Recognition of a KilA-N Domain Surface by a Small Helical Binder

The target is a KilA-N domain-containing protein from bacteria, and the chain studied may be only one domain of it. The KilA-N domain is a small module found in proteins of bacteria and large DNA viruses.

Target sequence: MVYADEADLLNVALFGLTAKEWRQNNPDKSGNLRDYATLEQLVVLSNMESINALLIKQGLPQSDRLVQLNRVAITQMKSLVENKNIKQLK

The site is mostly helical. One stretch, from Leu39 to Lys57, offers a greasy strip of Leu39, Leu42, Val43, Ile51 and Leu54, interrupted by the polar Ser46, Asn47 and Ser50 and the acidic Glu49. A second stretch, from Thr75 to Leu80, adds Gln76, Ser79 and Leu80, with Glu82 and Asn83 in the loop beyond.

The binder is a minibinder of 70 residues that meets this surface with its second and third helices.

Starting binder sequence: SLSVEELLDRAYEIAAKYLKSEEARKEAEEWYRIHKEYIKLVEENGDTKKAKLKLYFFIVFVLLLIGKDQ

Folding the sequences together gives this model.
Amino acid sequence: MVYADEADLLNVALFGLTAKEWRQNNPDKSGNLRDYATLEQLVVLSNMESINALLIKQGLPQSDRLVQLNRVAITQMKSLVENKNIKQLK
Amino acid sequence: SLSVEELLDRAYEIAAKYLKSEEARKEAEEWYRIHKEYIKLVEENGDTKKAKLKLYFFIVFVLLLIGKDQ
């Protein structure tokens, strides 16, 4: 499985969708996938982009980078979204 | 005028003072190092807009860590 666009590698790792798949599911919405992302998701995408650049320099193929990026996405979303407000609201 | 990398260093010095736990400080420092390298390379290649956007999201990241750490 090879993605032609590194942005789509990140989109799949975090959202499970490519930009094209998002458009197909949302034909009537203006903008793109990232325009509807939360601030926390955008921060995680930025972190993933920086790590992906390092992994590319290390020579990791895209399939291995997807696994690591997905792991980063899960860890970072848990860290940044699971906050004290969740503990307070139950 | 300051480069984006220098702005990153200054912003981080200020923001990092608000991280109380060692775990939060270690996480922030690790990501600071990663983003500093990225910003340095992007800025050296002349893409100042991309460097500024990266700085913005990194600062937001640290602020989120501060909020979680409090």
């Amino acid at each position: 499985m090879v993605y032609a666009d590194e942005a789509d590698l990140l989109n799949v790792a975090l959202f499970g969708l490519t930009a094209k798949e998002w458009r197909q599911n949302n034909p009537d919405k203006s903008g793109n996938l990232r325009d509807y992302a939360t601030l926390e998701q955008l921060v995680v995408l930025s972190n993933m982009e920086s790590i992906n650049a390092l992994l590319i320099k290390q020579g990791l193929p895209q399939s291995d980078r997807l696994v690591q990026l997905n792991r980063v996405a899960i860890t970072q979303m848990k860290s940044l979204v699971e906050n004290k407000n969740i503990k307070q609201l139950k | 005028s300051l480069s984006v990398e220098e702005l990153l260093d200054r912003a981080y010095e200020i923001a990092a003072k608000y991280l109380k736990s060692e775990e939060a400080r270690k996480e922030a420092e690790e990501w600071y190092r990663i983003h500093k390298e990225y910003i340095k390379l992007v800025e050296e290649n002349g893409d100042t807009k991309k460097a500024k956007l990266k700085l913005y999201f990194f600062i937001v990241f640290v602020l989120l860590l501060i909020g979680k750490d409090q």

In the starting model, helix 2 of the binder places Glu27, Trp31, Ile34, His35 and Tyr38 against the target. Helix 3 contributes Lys50, Lys54, Phe57, Val60, Phe61, Leu64 and Lys68. The structures and the effects on binding are all computed, and no experiment has yet tested them. Each round below is compared with the baseline, the best design so far.

The first round combines Tyr38Leu in helix 2 with Lys68Glu near the end of helix 3. Tyr38 hydrogen-bonds to the target's Glu49 and packs against Glu49, Ser50 and Ala53, while Lys68 hydrogen-bonds to Ser79. In this model, the pair appears to leave the binder much worse at binding the target, and the baseline stays. Neither new residue is placed reliably, so there are no new contacts to read. Leucine cannot hydrogen-bond through its side chain and glutamate reverses lysine's charge; either may contribute, and the round cannot separate them.

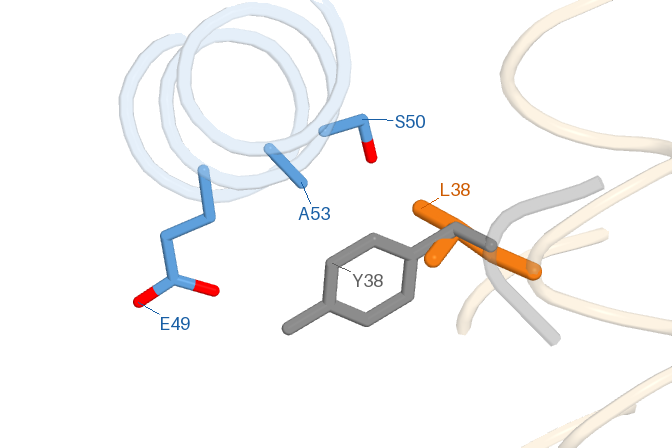
Binder substitution Tyr38Leu, with the old side chain in gray, the new one in orange and the target's Glu49, Ser50 and Ala53 in blue. Dashes in these pictures mark polar contacts in a single prediction; the text follows the consensus of the predictions, so the two can differ.

The next round makes a single substitution, Phe57Tyr, in the middle of helix 3. Phe57 packs on the target's Leu42, Val43 and Ser46. Once the Phe57Tyr variant is considered, binding to the target is expected to increase relative to the baseline, so Tyr57 is carried forward. The new ring packs on the same three residues. The listed contacts therefore do not explain the gain, though a ring with a polar hydroxyl plausibly suits a patch that is part greasy, part polar.

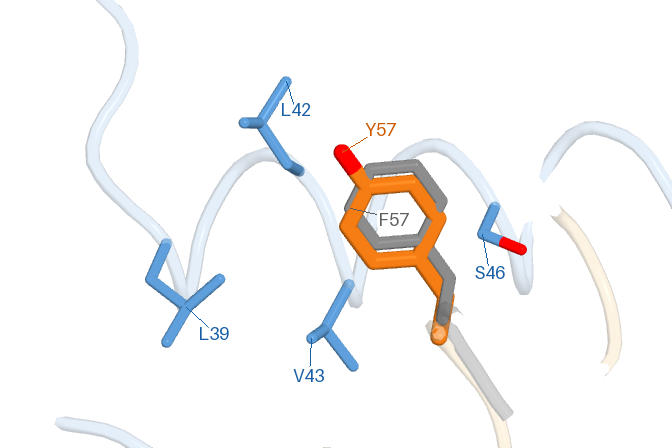
Binder substitution Phe57Tyr beside the target's Leu39, Leu42, Val43 and Ser46.

Trp31Met follows, in helix 2. Trp31 spreads over the target's Asn47, Ile51, Val72 and Gln76. The effect of Trp31Met on binding, judged against the baseline, is a predicted improvement, and Met31 joins Tyr57 in the new baseline. Methionine keeps Asn47 and Ile51 but gives up Val72 and Gln76. Nearby, Glu27 now hydrogen-bonds to Ser79 instead of Gln76, Phe61 reaches Gln76, and Leu65 packs on Leu80. A slimmer, flexible side chain may let its neighbors settle better, although this is only an inference.

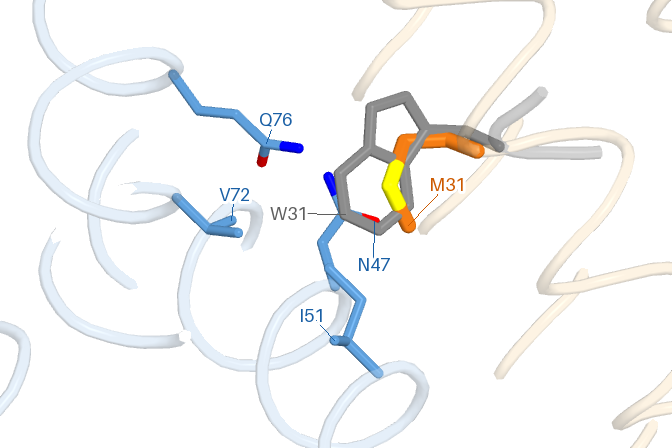
Binder substitution Trp31Met beside the target's Asn47, Ile51, Val72 and Gln76.

Helix 3 is the site of the next substitution, Phe61Gln. In the baseline, Phe61 packs on the target's Val43, Gln76 and Leu80. In this model, Phe61Gln appears to leave the binder much worse at binding the target, and it is set aside. Gln61 gains a hydrogen bond to Asn47 and still touches Val43, but loses Gln76 and Leu80. Met31 also loses Ile51. The likely reason is that a polar side chain is a poor substitute for a large greasy ring here, and one hydrogen bond does not make up the difference.

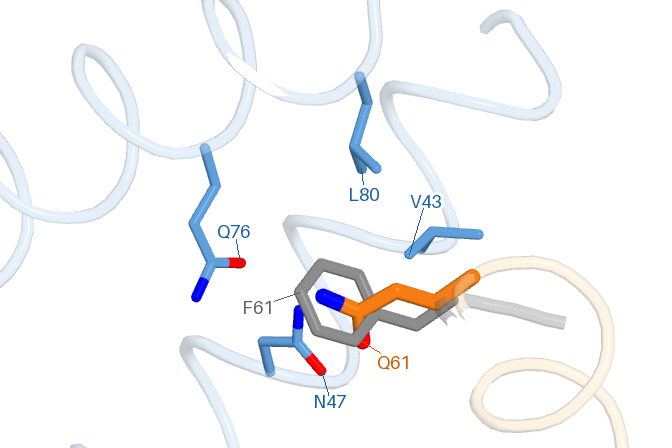
Binder substitution Phe61Gln beside the target's Val43, Asn47, Gln76 and Leu80.

Lys54Ala removes a long, charged side chain from helix 3. Lys54 hydrogen-bonds to Ser46, both its side chain and its backbone, and to Ser50, and forms a salt bridge with Glu49. Once the Lys54Ala variant is considered, binding to the target is expected to stay about level with the baseline, which is retained. Ala54 makes only slight contact with Ser46 and Ser50. Other binder residues shift, with His35 hydrogen-bonding to Asn47 and Tyr38 packing on Glu49. These may offset the loss; in any case, the lysine's many polar contacts seem to be worth little overall.

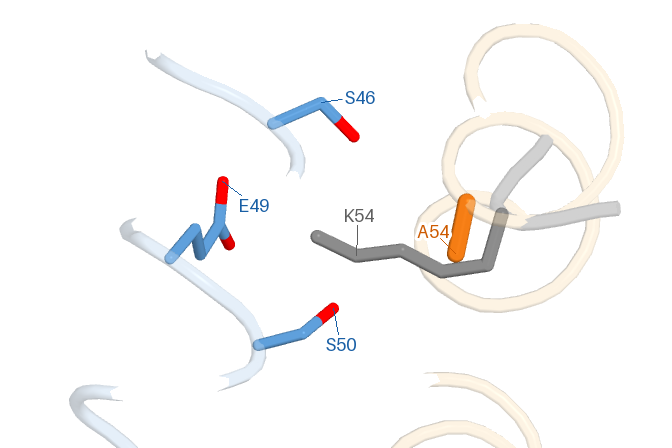
Binder substitution Lys54Ala beside the target's Ser46, Glu49 and Ser50.

Two small hydrophobic changes come together next: Ile34Leu in helix 2 and Val60Ile in helix 3. Ile34 packs on the target's Ser50 and Ile51, and Val60 on Leu39 and Val43. The effect of the pair on binding, judged against the baseline, is a predicted reduction, and neither is kept. Leu34 trades Ser50 for Leu54, while Ile60 holds the same two partners as valine. Phe61 loses Gln76 and Leu65 loses Leu80. All four side chains are greasy, so shape may matter more than polarity, but the round does not show which substitution is responsible.

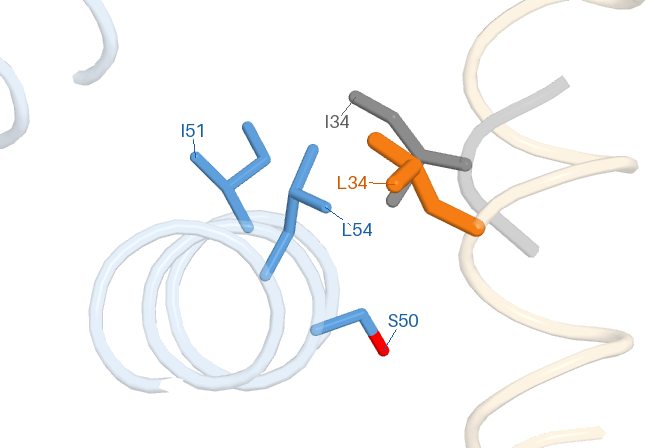
Binder substitution Ile34Leu beside the target's Ser50, Ile51 and Leu54.

Position 57 returns with Tyr57His. The tyrosine packs on the target's Leu42, Val43 and Ser46. In this model, Tyr57His appears to leave the binder worse at binding the target, and Tyr57 remains. His57 hydrogen-bonds to Ser46 and packs on it, but no longer touches Leu42 or Val43. Histidine has a smaller, more polar ring, which probably suits the two greasy residues less well.

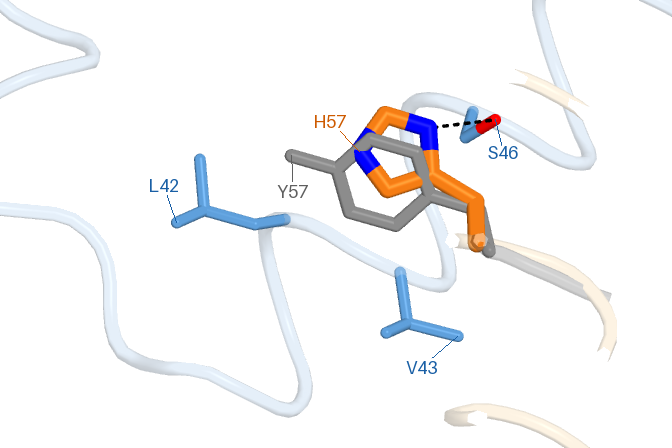
Binder substitution Tyr57His beside the target's Leu42, Val43 and Ser46.

At the start of the helix 2 contact surface, Glu27Ser shortens an acidic side chain that hydrogen-bonds to the target's Ser79. Once the Glu27Ser variant is considered, binding to the target is expected to hold about level with the baseline, and Glu27 stays. Ser27 makes no lasting contact with the target. Elsewhere, the binder's Lys50 forms a salt bridge with Glu49. The hydrogen bond from Glu27 probably adds little.

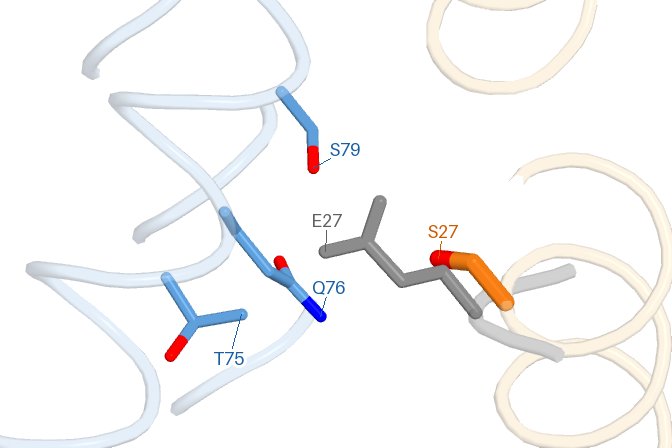
Binder substitution Glu27Ser beside the target's Thr75, Gln76 and Ser79.

The following round pairs Met31Gln with Lys68Arg. Met31 packs on the target's Asn47 and Ile51, and Lys68 now lies against Leu80 and Val81. The effect of the pair on binding, judged against the baseline, is a predicted reduction, so both are dropped. Gln31 keeps Asn47 but loses Ile51. Arg68 hydrogen-bonds to Ser79 and packs on Asn83, leaving Leu80 and Val81. Both substitutions exchange greasy contact for polar contact, a plausible cause, though their shares cannot be told apart.

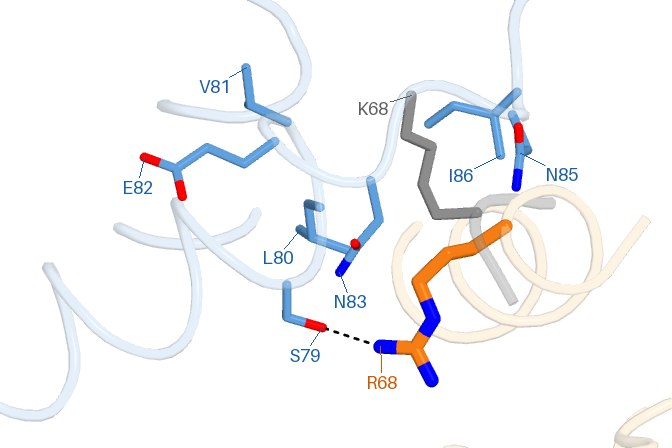
Binder substitution Lys68Arg beside the target's Ser79, Leu80, Val81, Glu82, Asn83, Asn85 and Ile86.

Glu27Gly takes the side chain at position 27 away entirely, and with it the hydrogen bond to the target's Ser79. In this model, Glu27Gly appears to leave the binder about as good at binding the target as before, and the baseline is unchanged. Gly27 has no steady contact with the target. His35 exchanges its packing on Asn47 and Ser50 for a hydrogen bond to Asn47, and Lys50 pairs with Glu49. As with serine, the result suggests that this edge of the interface carries little weight.

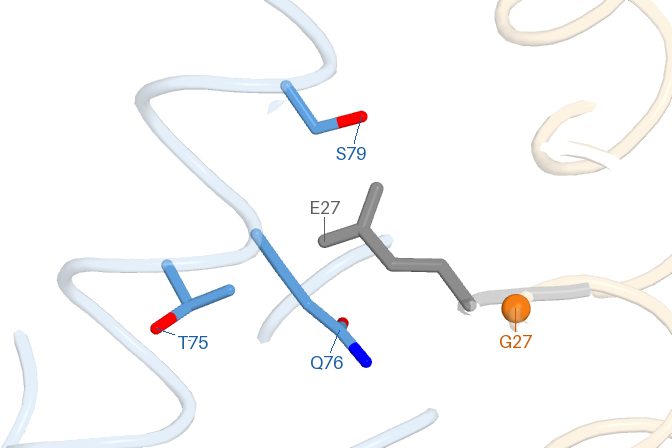
Binder substitution Glu27Gly beside the target's Thr75, Gln76 and Ser79.

Two aromatic exchanges are made together in helix 3: Tyr57Phe and Phe61Trp. Tyr57 packs on the target's Leu42, Val43 and Ser46, and Phe61 on Val43, Gln76 and Leu80. Once this double variant is considered, binding to the target is expected to remain about level with the baseline, which is kept. Phe57 touches Val43 and Ser46 but not Leu42, while Trp61 keeps all of its predecessor's partners and adds Asn47. Both positions remain aromatic, which may be why little changes, but opposing effects could also be canceling out.

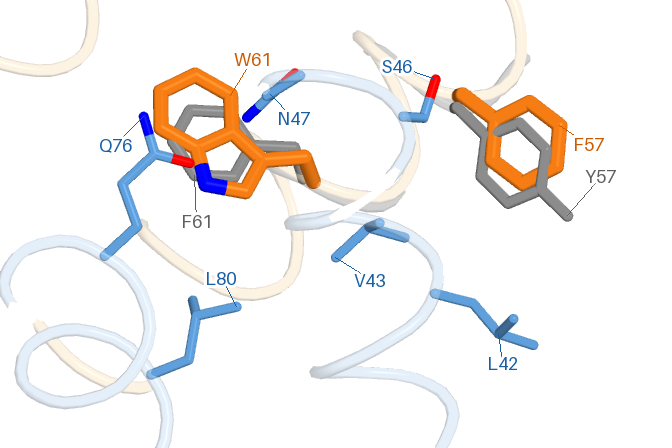
Binder substitutions Phe61Trp and Tyr57Phe beside the target's Leu42, Val43, Ser46, Asn47, Gln76 and Leu80.

Tyr57Glu puts an acidic side chain where the tyrosine packs on the target's Leu42, Val43 and Ser46. The effect of Tyr57Glu on binding, judged against the baseline, is a large predicted reduction, and it is rejected. The model gives no dependable position for Glu57, so its contacts are unknown. A negative charge facing leucine and valine, with the target's own Glu49 in the same region, is a likely reason.

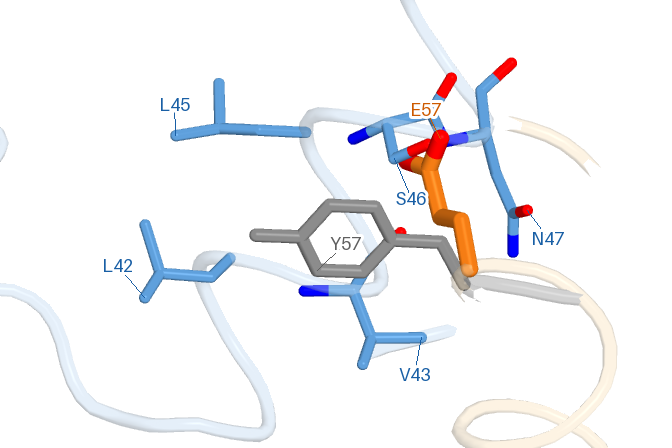
Binder substitution Tyr57Glu, laid onto the earlier design's pose, beside the target's Leu42, Val43, Leu45, Ser46 and Asn47.

Phe61Ile keeps position 61 greasy but removes the ring that packs on the target's Val43, Gln76 and Leu80. In this model, Phe61Ile appears to leave the binder much worse at binding the target, and Phe61 stays. No reliable pose emerges for Ile61. Since glutamine also fails here, the site probably needs the breadth of an aromatic ring, not just an oily side chain.

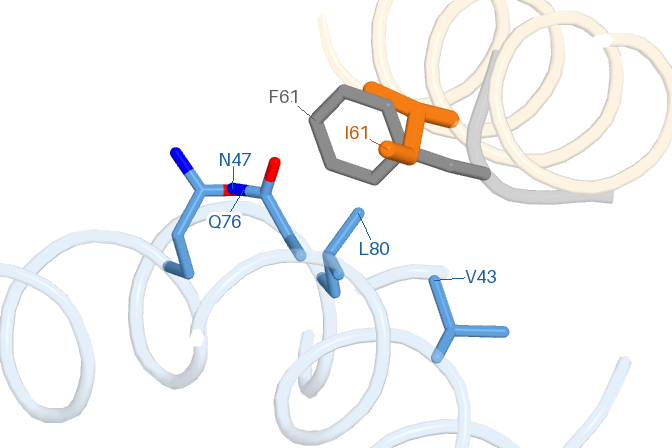
Binder substitution Phe61Ile beside the target's Val43, Asn47, Gln76 and Leu80.

Next come Glu37Arg in helix 2 and Leu65Asn in helix 3. Glu37 only grazes the target's Leu54 and Lys57, whereas Leu65 packs on Leu80. Once this pair is considered, binding to the target is expected to decrease greatly relative to the baseline, and neither substitution is retained. Arg37 packs on Lys57, bringing two positive charges close together, and Asn65 has only faint contact with Ser79 and Leu80. Charge repulsion and lost greasy packing are both plausible causes, and the round leaves them entangled.

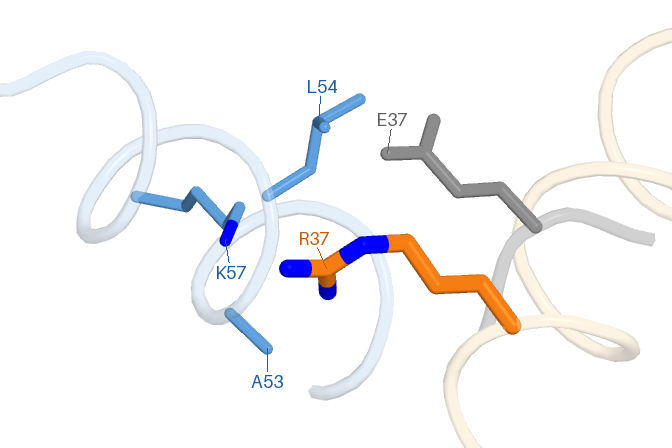
Binder substitution Glu37Arg beside the target's Ala53, Leu54 and Lys57.

Met31Leu exchanges one hydrophobic side chain for another at the position that packs on the target's Asn47 and Ile51. The effect of Met31Leu on binding, judged against the baseline, is a large predicted reduction, and methionine is kept. Leu31 touches Asn47 but not Ile51, and the contacts of Phe61 with Gln76 and of Leu65 with Leu80 disappear too. Leucine is shorter and branched, which may explain the lost reach, though the size of the drop is surprising for so mild a change.

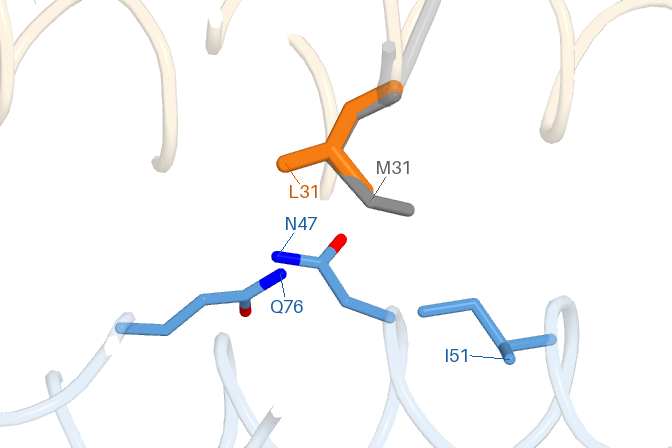
Binder substitution Met31Leu beside the target's Asn47, Ile51 and Gln76.

Val60Leu enlarges a small side chain that packs on the target's Leu39 and Val43. In this model, Val60Leu appears to leave the binder about as good at binding the target as before, and Val60 remains. Leu60 makes only light contact with the same two residues, while the binder's Leu64 gains packing on Val43. That gain may balance the loss, greasy contact for greasy contact.

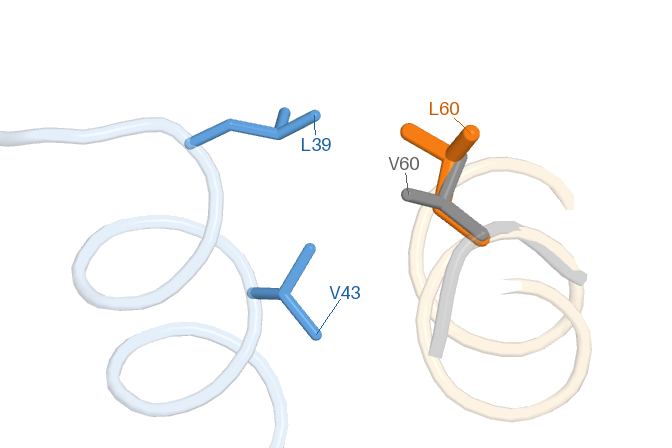
Binder substitution Val60Leu beside the target's Leu39 and Val43.

Lys54Asn and Tyr57Ile are made together in helix 3. Lys54 bonds to the target's Ser46 and Ser50 and pairs with Glu49, and Tyr57 packs on Leu42, Val43 and Ser46. Once this double variant is considered, binding to the target is expected to stay about level with the baseline, which stands. Asn54 retains only a hydrogen bond to Ser50, and Ile57 packs only on Ser46. With so many contacts lost, the level result is not explained by the contacts, and one substitution may be masking the other.

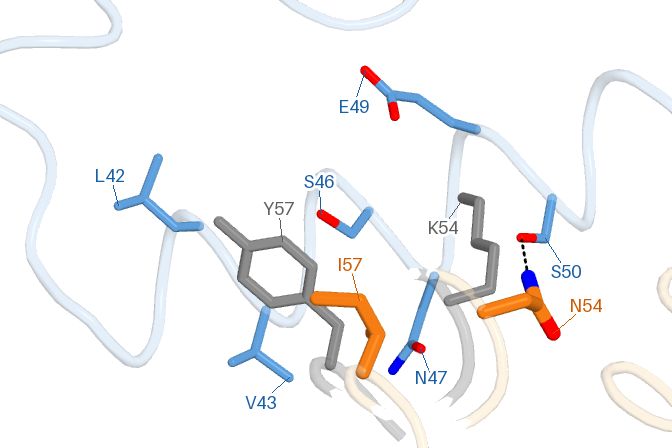
Binder substitutions Tyr57Ile and Lys54Asn beside the target's Leu42, Val43, Ser46, Asn47, Glu49 and Ser50.

The next pair is His35Asn in helix 2 and Asp47Asn in the binder's loop before helix 3. His35 packs on the target's Asn47 and Ser50 and hydrogen-bonds to Ser50, while the binder's Asp47 has no steady contact with the target. The effect of the pair on binding, judged against the baseline, is a predicted improvement, and both are carried forward. Asn35 hydrogen-bonds to both Asn47 and Ser50, and Lys50 gains its salt bridge with Glu49. The binder's Asn47 still touches nothing on the target. A small polar side chain plausibly suits this polar patch, but the loss of a negative charge in the loop may also help.

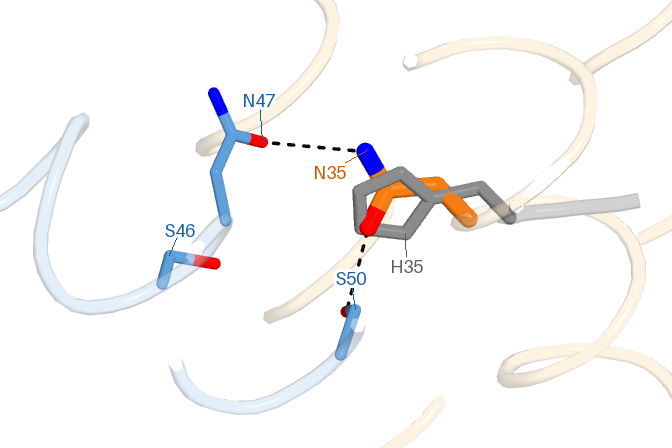
Binder substitution His35Asn beside the target's Ser46, Asn47 and Ser50.

This last variant is the best design overall, and it is predicted to bind far better than the starting one. It differs from the start by Trp31Met, His35Asn, Asp47Asn and Phe57Tyr.

Final binder sequence: SLSVEELLDRAYEIAAKYLKSEEARKEAEEMYRINKEYIKLVEENGNTKKAKLKLYYFIVFVLLLIGKDQ

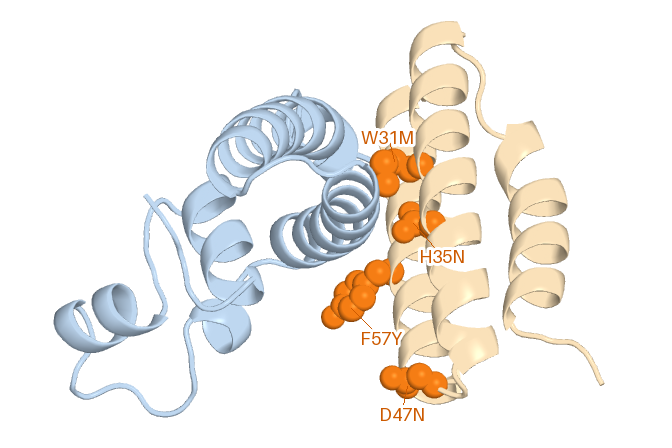
The whole final complex, with the target in pale blue, the binder in pale orange and the side chains that differ from the start as orange spheres.

What this target wants, as far as the predictions go, is a greasy core with selected polar contacts around it. The clearest demand is at binder position 61, which lies over the target's Val43, Gln76 and Leu80. The predictions favor an aromatic ring there: glutamine and isoleucine both do badly, while tryptophan is tolerated alongside Tyr57Phe. Position 57, over Leu42, Val43 and Ser46, favors tyrosine. It is predicted to beat phenylalanine and histidine, and glutamate should be avoided. Isoleucine passes only in company with Lys54Asn, so its own effect is unknown.

Position 31, near Asn47 and Ile51, favors methionine over both the bulkier tryptophan and the shorter leucine; glutamine was tried only with Lys68Arg, and that pair does worse. At position 35, asparagine answers the target's Asn47 and Ser50 with hydrogen bonds, though its benefit cannot be separated from that of Asp47Asn. Position 60 accepts valine or leucine, in keeping with the greasy Leu39 and Val43.

Not every polar contact earns its place. Glu27 can be replaced by serine or glycine, and Lys54 by alanine, with little predicted cost, so these positions offer some freedom. More caution is due at Tyr38, Lys68, Glu37 and Leu65, where the harmful changes came in pairs. The predictions favor leaving these residues alone, and in particular avoiding added positive charge near the target's Lys57 and the loss of greasy packing on Leu80.